User: A lysine, with a glutamate beside it on the same helix, marks the site of interest on a Chitinophagaceae helix-turn-helix transcriptional regulator. What does an antibody Fv need there?

Target: MVKSNSQRYYRDEQLLAFIGAKMKEIRLSKDISIGVLAKECKVDDSQISRMEHGKVNFSMSMLYRIAEVLKVAPRDLLPPL

Starting Fv: VH: EVQLVQSGAEVKKPGESLKISCKGSGYTFTRSDMHWVRQAPGQRLEWMGSIDLEDGIPAYNQKFKDRFVFSLDTSVSTAYLQISSLKAEDTAVYYCARSYGIIMHYWGQGTTVTVSS VL: DIQMTQSPSSVSASVGDRVTITCSASQGIYNFLNWYQQKPGKAPKLLIYHADKLESGVPSRFSGSGSGTDFTLTISSLQPEDFATYYCQYHLQVPYTFGGGTKLEIK

This is the structural model for those sequences.
């Protein structure tokens, strides 16, 4: 679960918005509910919603777990180089 | 074949209220977002907000959060836009648009609302 | 809020011409930009999503390009049915914002 420590680290709001929007796009295209993703990531539904709105500066481990649940490569959640 | 059919044109007086319907067909109604977009005469398209068709939670553009209410009735595959305390500046065409993913792929035909004294 | 500046506001062109319409965002938006076509009295129709991806059923003469802040919609060989107003739309974070539109008139 992403917590207060992430609020004190470097934070790129545009990047978080990108990742959140991409998460939501892929999740919906695969007909996966917020509840299913939350359960598989061991967070509550509100945390997934906050992530999808770019409100959470979550860990690399969480990024990889989300990618795993959504059955995509982690790079598919990141902006192109 | 996804279709969004909106209720017919409305002519109202200031202070009245109205409720526009948007009925979806040809697709699972839930697990999507319904967006509301307005276009005043001669003006650009303006995003009013959306409602999550799965859980019914709306997200409003801050400009529209006071007199505008989004709702849904999934039993009849219909989303609603309710406007209260109508003003002359509410005169516009109101569109519903359904996203697939995060992209508004499907649009209703629009509902023309005229508010005049 | 992100401002979307569209230019030109109008353009007049002949059938067969190449037409380019631009849209600029007030800050970087990656590729989260869509293009719509709207004919008088009709709902908008999605043409291009994510800056450069062609929507199903849209003729291949339409193409989009750009990323970051500057985006273009190109019609490679203008047809009579392309008379319309064209809008770009920002779609990364709420509130989503449309450009002011470009009215394309066919000579």
């Amino acid at each position: 679960m992403v917590k207060s420590n992430s609020q004190r680290y470097y934070r790129d709001e545009q990047l978080l918005a990108f990742i959140g929007a991409k998460m939501k796009e892929i999740r919906l295209s695969k007909d996966i509910s917020i509840g299913v993703l939350a359960k598989e990531c061991k967070v509550d539904d509100s945390q997934i919603s906050r992530m999808e709105h770019g409100k959470v500066n979550f860990s690399m481990s969480m990024l990889y777990r989300i990618a795993e649940v959504l059955k995509v490569a982690p790079r598919d959640l990141l902006p192109p180089l | 074949e996804v279709q969004l059919v909106q209720s017919g044109a409305e002519v109202k007086k200031p202070g009245e209220s109205l409720k526009i319907s948007c009925k979806g067909s040809g697709y699972t109604f839930t697990r999507s977002d319904m967006h509301w977009v307005r276009q005043a005469p001669g003006q650009r398209l303006e995003w009013m907000g959306s409602i999550d068709l799965e859980d019914g939670i709306p997200a409003y553009n801050q400009k529209f959060k006071d007199r505008f209410v989004f709702s849904l009735d999934t039993s009849v595959s219909t989303a609603y836009l309710q406007i209260s305390s109508l003003k002359a500046e509410d005169t516009a065409v109101y569109y519903c648009a359904r996203s697939y993913g995060i992209i508004m792929h499907y649009w209703g035909q629009g509902t023309t609302v005229t508010v005049s004294s | 809020d992100i401002q979307m500046t569209q230019s030109p506001s109008s353009v007049s062109a002949s059938v067969g011409d190449r037409v380019t319409i631009t849209c600029s965002a007030s800050q970087g938006i990656y590729n989260f930009l869509n293009w719509y076509q709207q004919k008088p009295g009709k709902a908008p129709k999605l043409l291009i999503y994510h800056a450069d991806k062609l929507e199903s059923g849209v003729p291949s003469r339409f193409s989009g390009s750009g990323s970051g802040t500057d985006f273009t919609l190109t019609i490679s060989s203008l047809q009579p049915e392309d008379f319309a107003t064209y809008y770009c739309q920002y779609h990364l974070q709420v509130p989503y914002t449309f450009g002011g539109g470009t009215k394309l008139e066919i000579k």

Reply: Every structure and effect on binding here is computed, not measured. Numbering runs sequentially along each chain, and each variant is compared with the parent sequence, the best design so far.

User: How do light-chain N31H and H50F alter recognition of the target?

Reply: The starting Fv has no reliable placement, so the old contacts are unknown. Predicted recognition worsens. The variant cannot be placed either, leaving the loss unexplained, and the parent sequence stays.

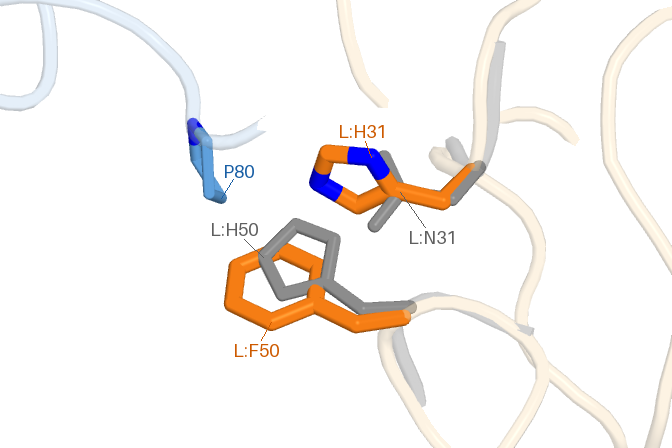
Light-chain N31H and H50F near target Pro80, with the old binder laid onto the new pose, old side chains gray, new ones orange and target residues blue. These views use one predicted model apiece and draw its polar contacts as dashes; the description keeps to bonds found in a majority of the models.

User: Characterise the outcome of heavy-chain F29L with light-chain H91Y.

Reply: Again, the old contacts are unknown. Predicted binding improves greatly, and both replacements are kept. The Fv now has a defined pose, yet neither new residue steadily touches the target. They may shape the loops, but neither can be credited alone.

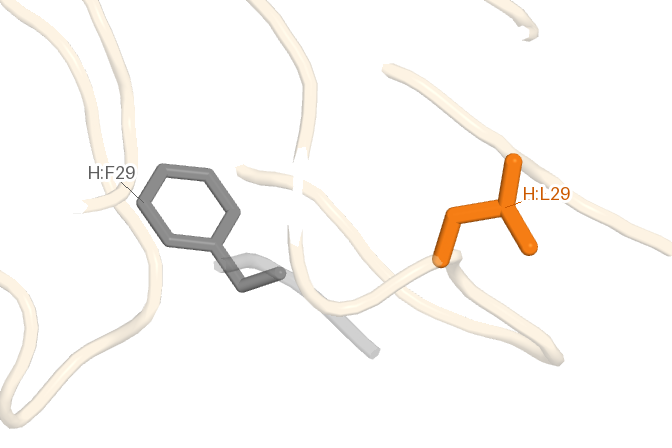
Heavy-chain F29L, with the old binder laid onto the new pose.

User: Is binding lower or higher after light-chain L92Y and Q93R?

Reply: Leu92 rests against target Ala17 and Phe18, while Gln93 touches Ala17 and hydrogen-bonds to the target's His53 backbone. Predicted binding is much lower. The pose becomes uncertain, perhaps because the larger side chains crowd this helix face.

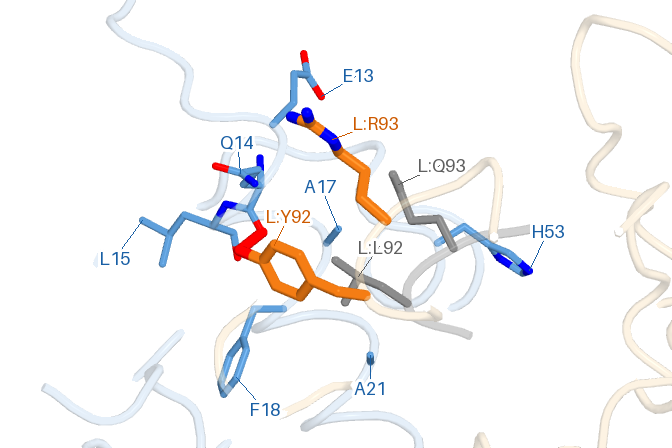
Light-chain L92Y and Q93R near target Ala17, Phe18 and His53.

User: Does light-chain Q93M bring stronger binding than the parent sequence?

Reply: Gln93 has those same contacts with target Ala17 and His53. No, predicted binding roughly matches, so the parent sequence stands. Methionine keeps only the Ala17 contact, suggesting that the hydrogen bond is dispensable.

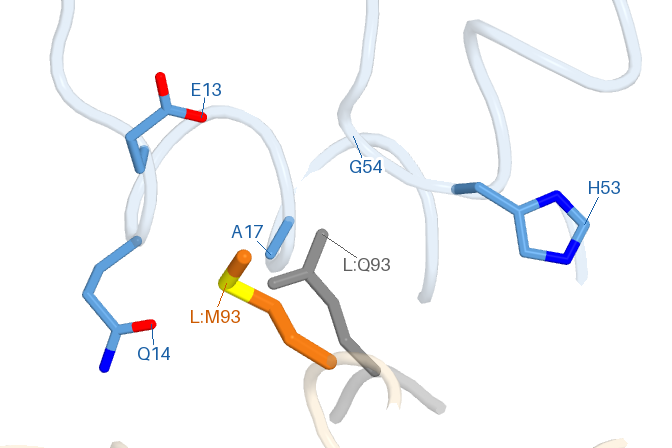
Light-chain Q93M near target Ala17 and His53.

User: Tell me whether heavy-chain P58I leaves binding better or worse.

Reply: Pro58 has no lasting target contact. Binding is predicted to be better, and the replacement is kept. Ile58 makes no steady contact either, but heavy-chain Asp52 gains a salt bridge to target Lys24, and heavy-chain Arg31 meets target Leu28. Heavy-chain Glu54 leaves target Ser33, and light-chain Gln93 loses its hydrogen bond. Removing proline may let the loop resettle.

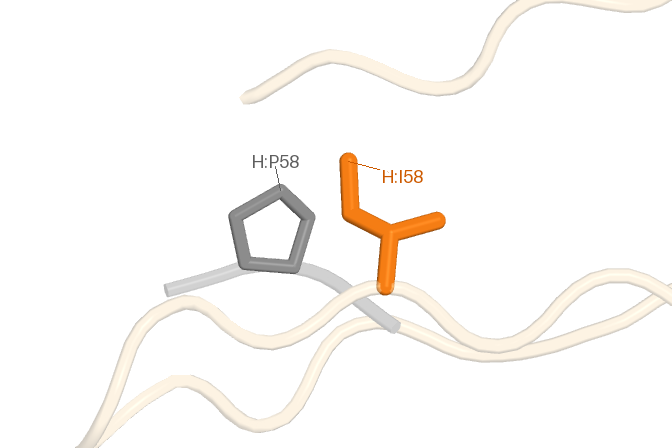
Heavy-chain P58I, with no target residue close enough to draw.

User: Do heavy-chain S99T and light-chain Q93M strengthen the hold on the target?

Reply: Ser99 lacks a steady contact, and Gln93 touches target Ala17. Yes, modelled binding strengthens, and both carry forward. Thr99 still lacks a partner, while Met93 spreads across target Glu13, Gln14 and Ala17. Heavy-chain Arg31 gains a hydrogen bond to the target's Asp31 backbone, and heavy-chain Asp55 packs against target Ser49 and hydrogen-bonds to His53. Q93M alone is neutral in the earlier background, so the gain may depend on threonine or on the combination.

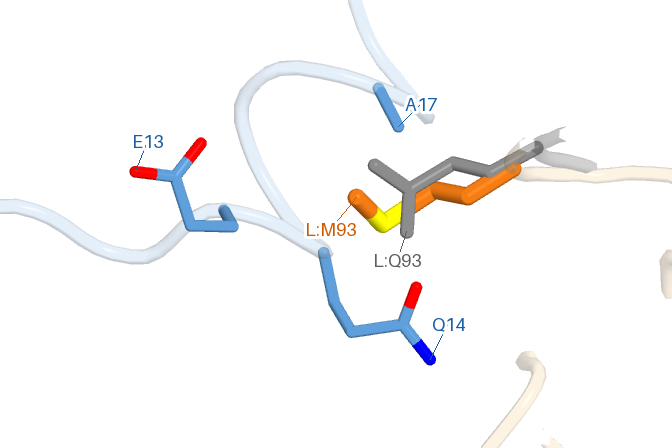
Light-chain Q93M near target Glu13, Gln14 and Ala17.

User: How do light-chain H50R and M93H alter recognition?

Reply: His50 touches and hydrogen-bonds to target Glu25, and Met93 covers target Glu13, Gln14 and Ala17. Predicted recognition worsens sharply. Arg50 forms a salt bridge with Glu25 but approaches the target's positive Lys22, while His93 reaches only Ala17. Repulsion, lost packing or both could be responsible.

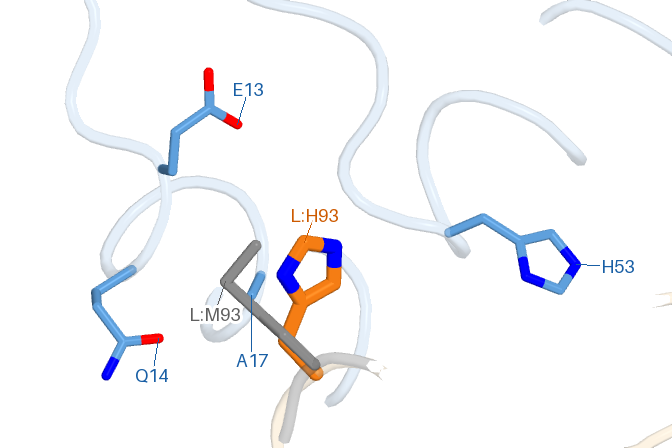
Light-chain M93H near target Glu13, Gln14 and Ala17.

User: Characterise the outcome of heavy-chain R31K and D55E.

Reply: Arg31 forms a salt bridge and a backbone hydrogen bond with target Asp31. Asp55 lies against target Ile34 and hydrogen-bonds to Ser49 and His53. Predicted binding is impaired. Lys31 keeps the salt bridge, but both positions lose those hydrogen bonds, and Glu55 nears the target's negative Asp45. Preserving charge appears insufficient when shape and reach change.

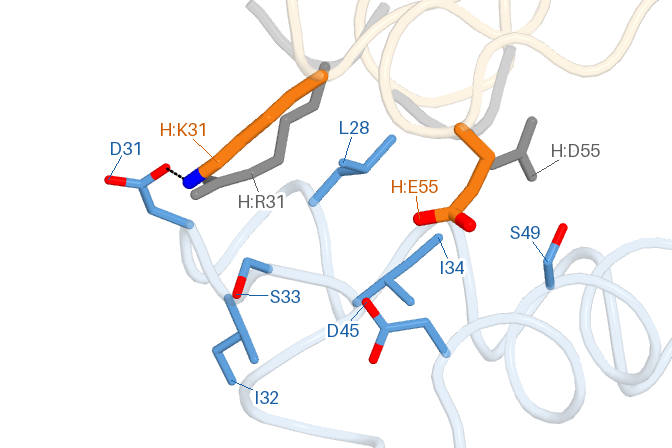
Heavy-chain R31K and D55E near target Asp31, Ile34, Asp45 and Ser49.

User: Is binding lower or higher after light-chain Y30P and L92P?

Reply: Tyr30 lies against target Gln14, Phe18 and Pro79, and Leu92 against target Gln14 and Ala17. Predicted binding is essentially the same, and neither replacement is kept. Pro30 retains tyrosine's partners, while Pro92 meets target Ala17, Phe18 and Ala21. This largely nonpolar patch seems to accept compact rings too.

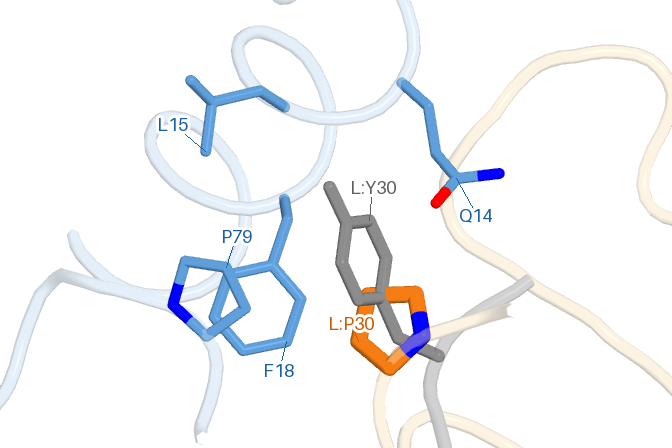
Light-chain Y30P near target Gln14, Phe18 and Pro79.

User: Do heavy-chain I57Q and light-chain H50Y bring stronger binding?

Reply: Ile57 leans on target His53, and His50 hydrogen-bonds to target Glu25. No, computed binding weakens. Tyr50 preserves that bond, but Gln57 only grazes target Ser49, and heavy-chain Asp55 loses its bond to His53. Lost support around His53 is a plausible cause, though the replacements are not tested separately.

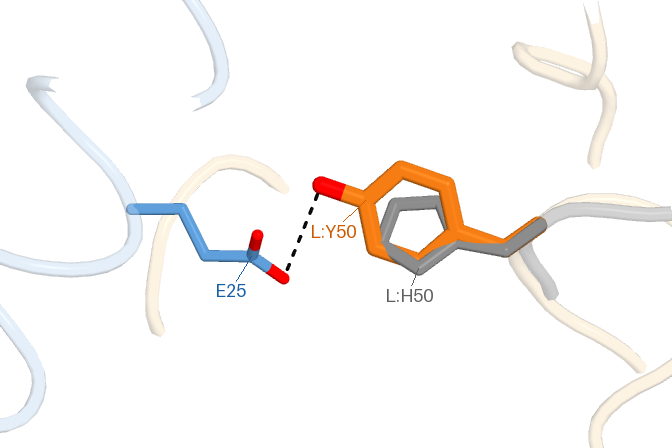
Light-chain H50Y near target Glu25.

User: Tell me whether heavy-chain D52N and I57V leave binding better or worse.

Reply: Asp52 forms a salt bridge with target Lys24, and Ile57 touches target His53. The prediction is far worse. Neutral Asn52 scarcely reaches Lys24, the shorter Val57 merely brushes target Ser49, and heavy-chain Asp55 again loses its His53 bond. Lost charge pairing and lost packing may both contribute.

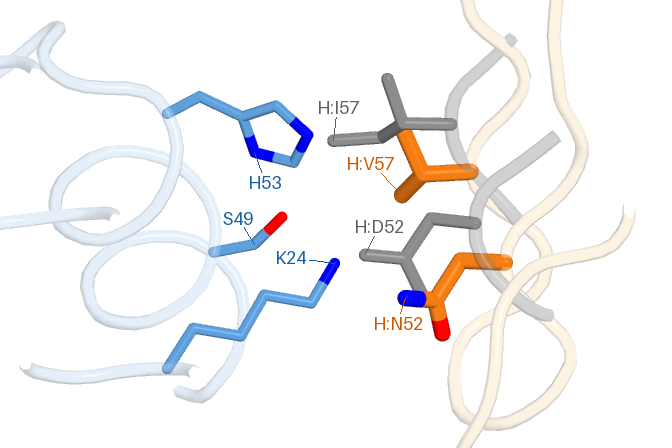
Heavy-chain D52N and I57V near target Lys24, Ser49 and His53.

User: Do heavy-chain G56L and Y100K strengthen the hold?

Reply: Neither Gly56 nor Tyr100 consistently touches the target. Yes, predicted binding strengthens, and both join the parent sequence. The new residues also lack steady partners, so contacts do not explain the gain.

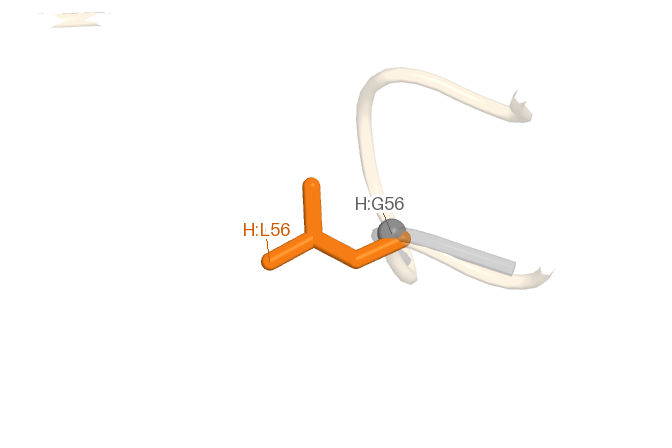
Heavy-chain G56L, with no target residue close enough to draw.

User: How do heavy-chain R31K and E54H alter recognition?

Reply: Arg31 engages target Asp31 and Ser33. Glu54 forms a salt bridge with target Arg27 and hydrogen-bonds to the Ile34 backbone. Modelled recognition worsens greatly. Lys31 retains only its salt bridge to Asp31, and His54 only its packing against Ile34. Histidine probably cannot stand in for an acid beside Arg27, although R31K may share the blame.

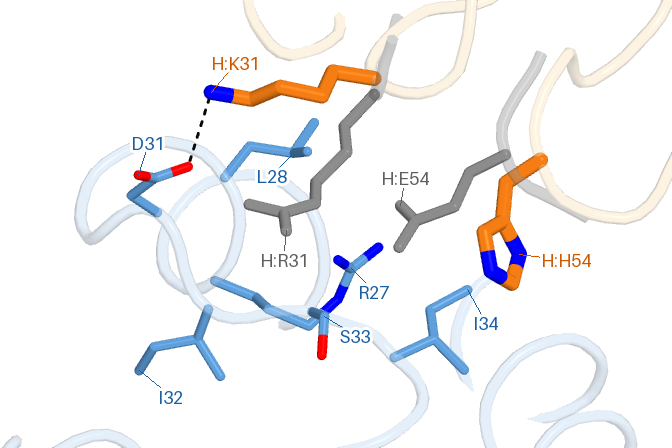
Heavy-chain R31K and E54H near target Arg27, Asp31 and Ile34.

User: Characterise the outcome of light-chain I29G.

Reply: Ile29 just grazes target Gln14. Predicted binding is about unchanged, and the parent sequence stays. Gly29 has no steady contact, while light-chain Leu92 picks up target Phe18. The isoleucine side chain seems to contribute little.

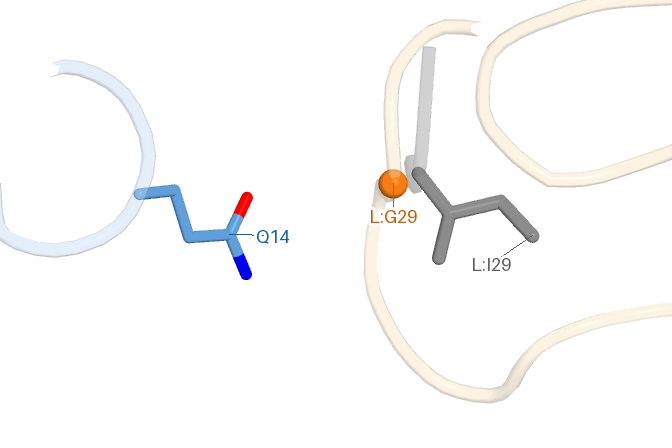
Light-chain I29G near target Gln14.

User: Is binding lower or higher after heavy-chain D33W?

Reply: Asp33 forms a salt bridge with target Lys24. Expected binding is much lower. Trp33 presses against target Lys24 and His53, while heavy-chain Asp55 slips off target Ile34 and light-chain Leu92 off target Gln14. This single replacement suggests that aromatic bulk cannot substitute for a small acid beside the lysine.

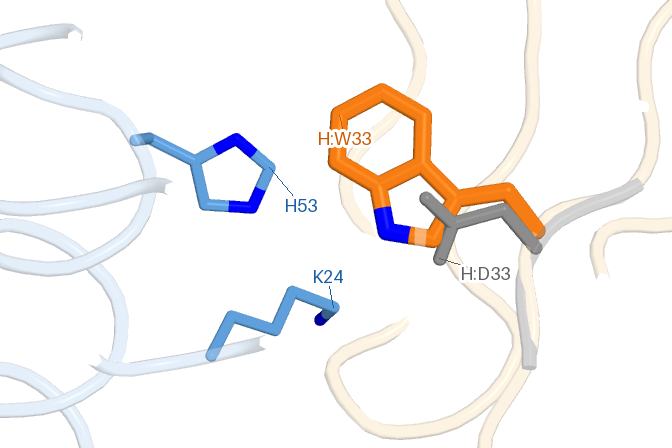
Heavy-chain D33W near target Lys24 and His53.

User: Do heavy-chain E54M and D55A bring stronger binding?

Reply: Glu54 bonds to target Arg27 and the Ile34 backbone, and Asp55 to target Ser49 and His53. No, predicted binding weakens greatly. Met54 finds no steady partner, Ala55 only skims Ser49, and heavy-chain Ile57 loses His53. Nonpolar side chains cannot supply those polar bonds, which probably loosens the loop's grip.

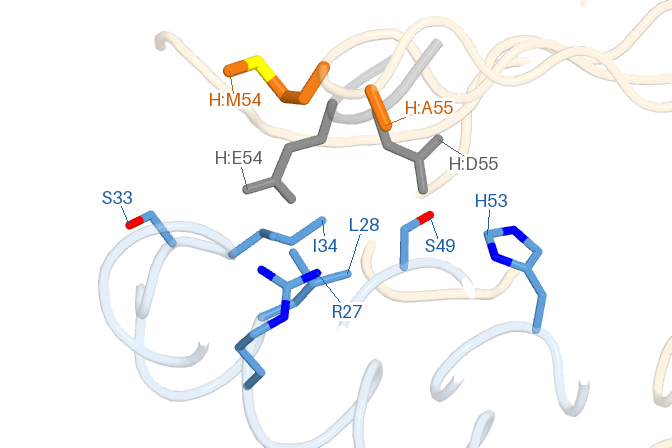
Heavy-chain E54M and D55A near target Arg27, Ile34, Ser49 and His53.

User: Which design is best overall?

Reply: It carries heavy-chain F29L, G56L, P58I, S99T and Y100K with light-chain H91Y and Q93M. Its predicted binding is far better than the start's, with a confidently modelled interface.

Final Fv: VH: EVQLVQSGAEVKKPGESLKISCKGSGYTLTRSDMHWVRQAPGQRLEWMGSIDLEDLIIAYNQKFKDRFVFSLDTSVSTAYLQISSLKAEDTAVYYCARTKGIIMHYWGQGTTVTVSS VL: DIQMTQSPSSVSASVGDRVTITCSASQGIYNFLNWYQQKPGKAPKLLIYHADKLESGVPSRFSGSGSGTDFTLTISSLQPEDFATYYCQYYLMVPYTFGGGTKLEIK

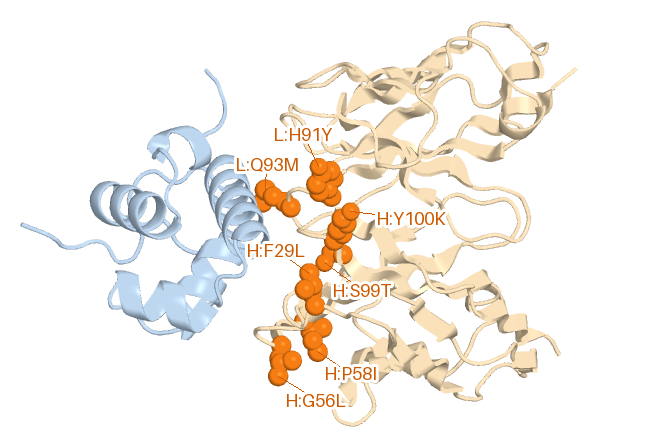
The final complex, with the target pale blue, the binder pale orange and side chains that differ from the start as orange spheres.

User: What does this target want from a binder?

Reply: The predictions favor heavy-chain acids: Asp33 and Asp52 for target Lys24, Glu54 for target Arg27, and the short Asp55 for target Ser49 and His53. Beside them, heavy-chain Arg31 suits target Asp31, and heavy-chain Ile57 and Ile102 supply nonpolar packing against His53 and the Lys24 helix, respectively.

On the light-chain side, they favor nonpolar surfaces at positions 30, 32, 92 and 93 over target Gln14, Ala17 and Phe18, plus a hydrogen-bonding residue at 50 for target Glu25. Positions without direct contacts deserve attention too, since every predicted gain includes one.

Although mostly drawn from paired replacements, the predictions argue against removing the heavy-chain acids, lengthening Asp55, combining bulkier residues at light-chain 92 and 93, or placing positive charge beside target Lys22.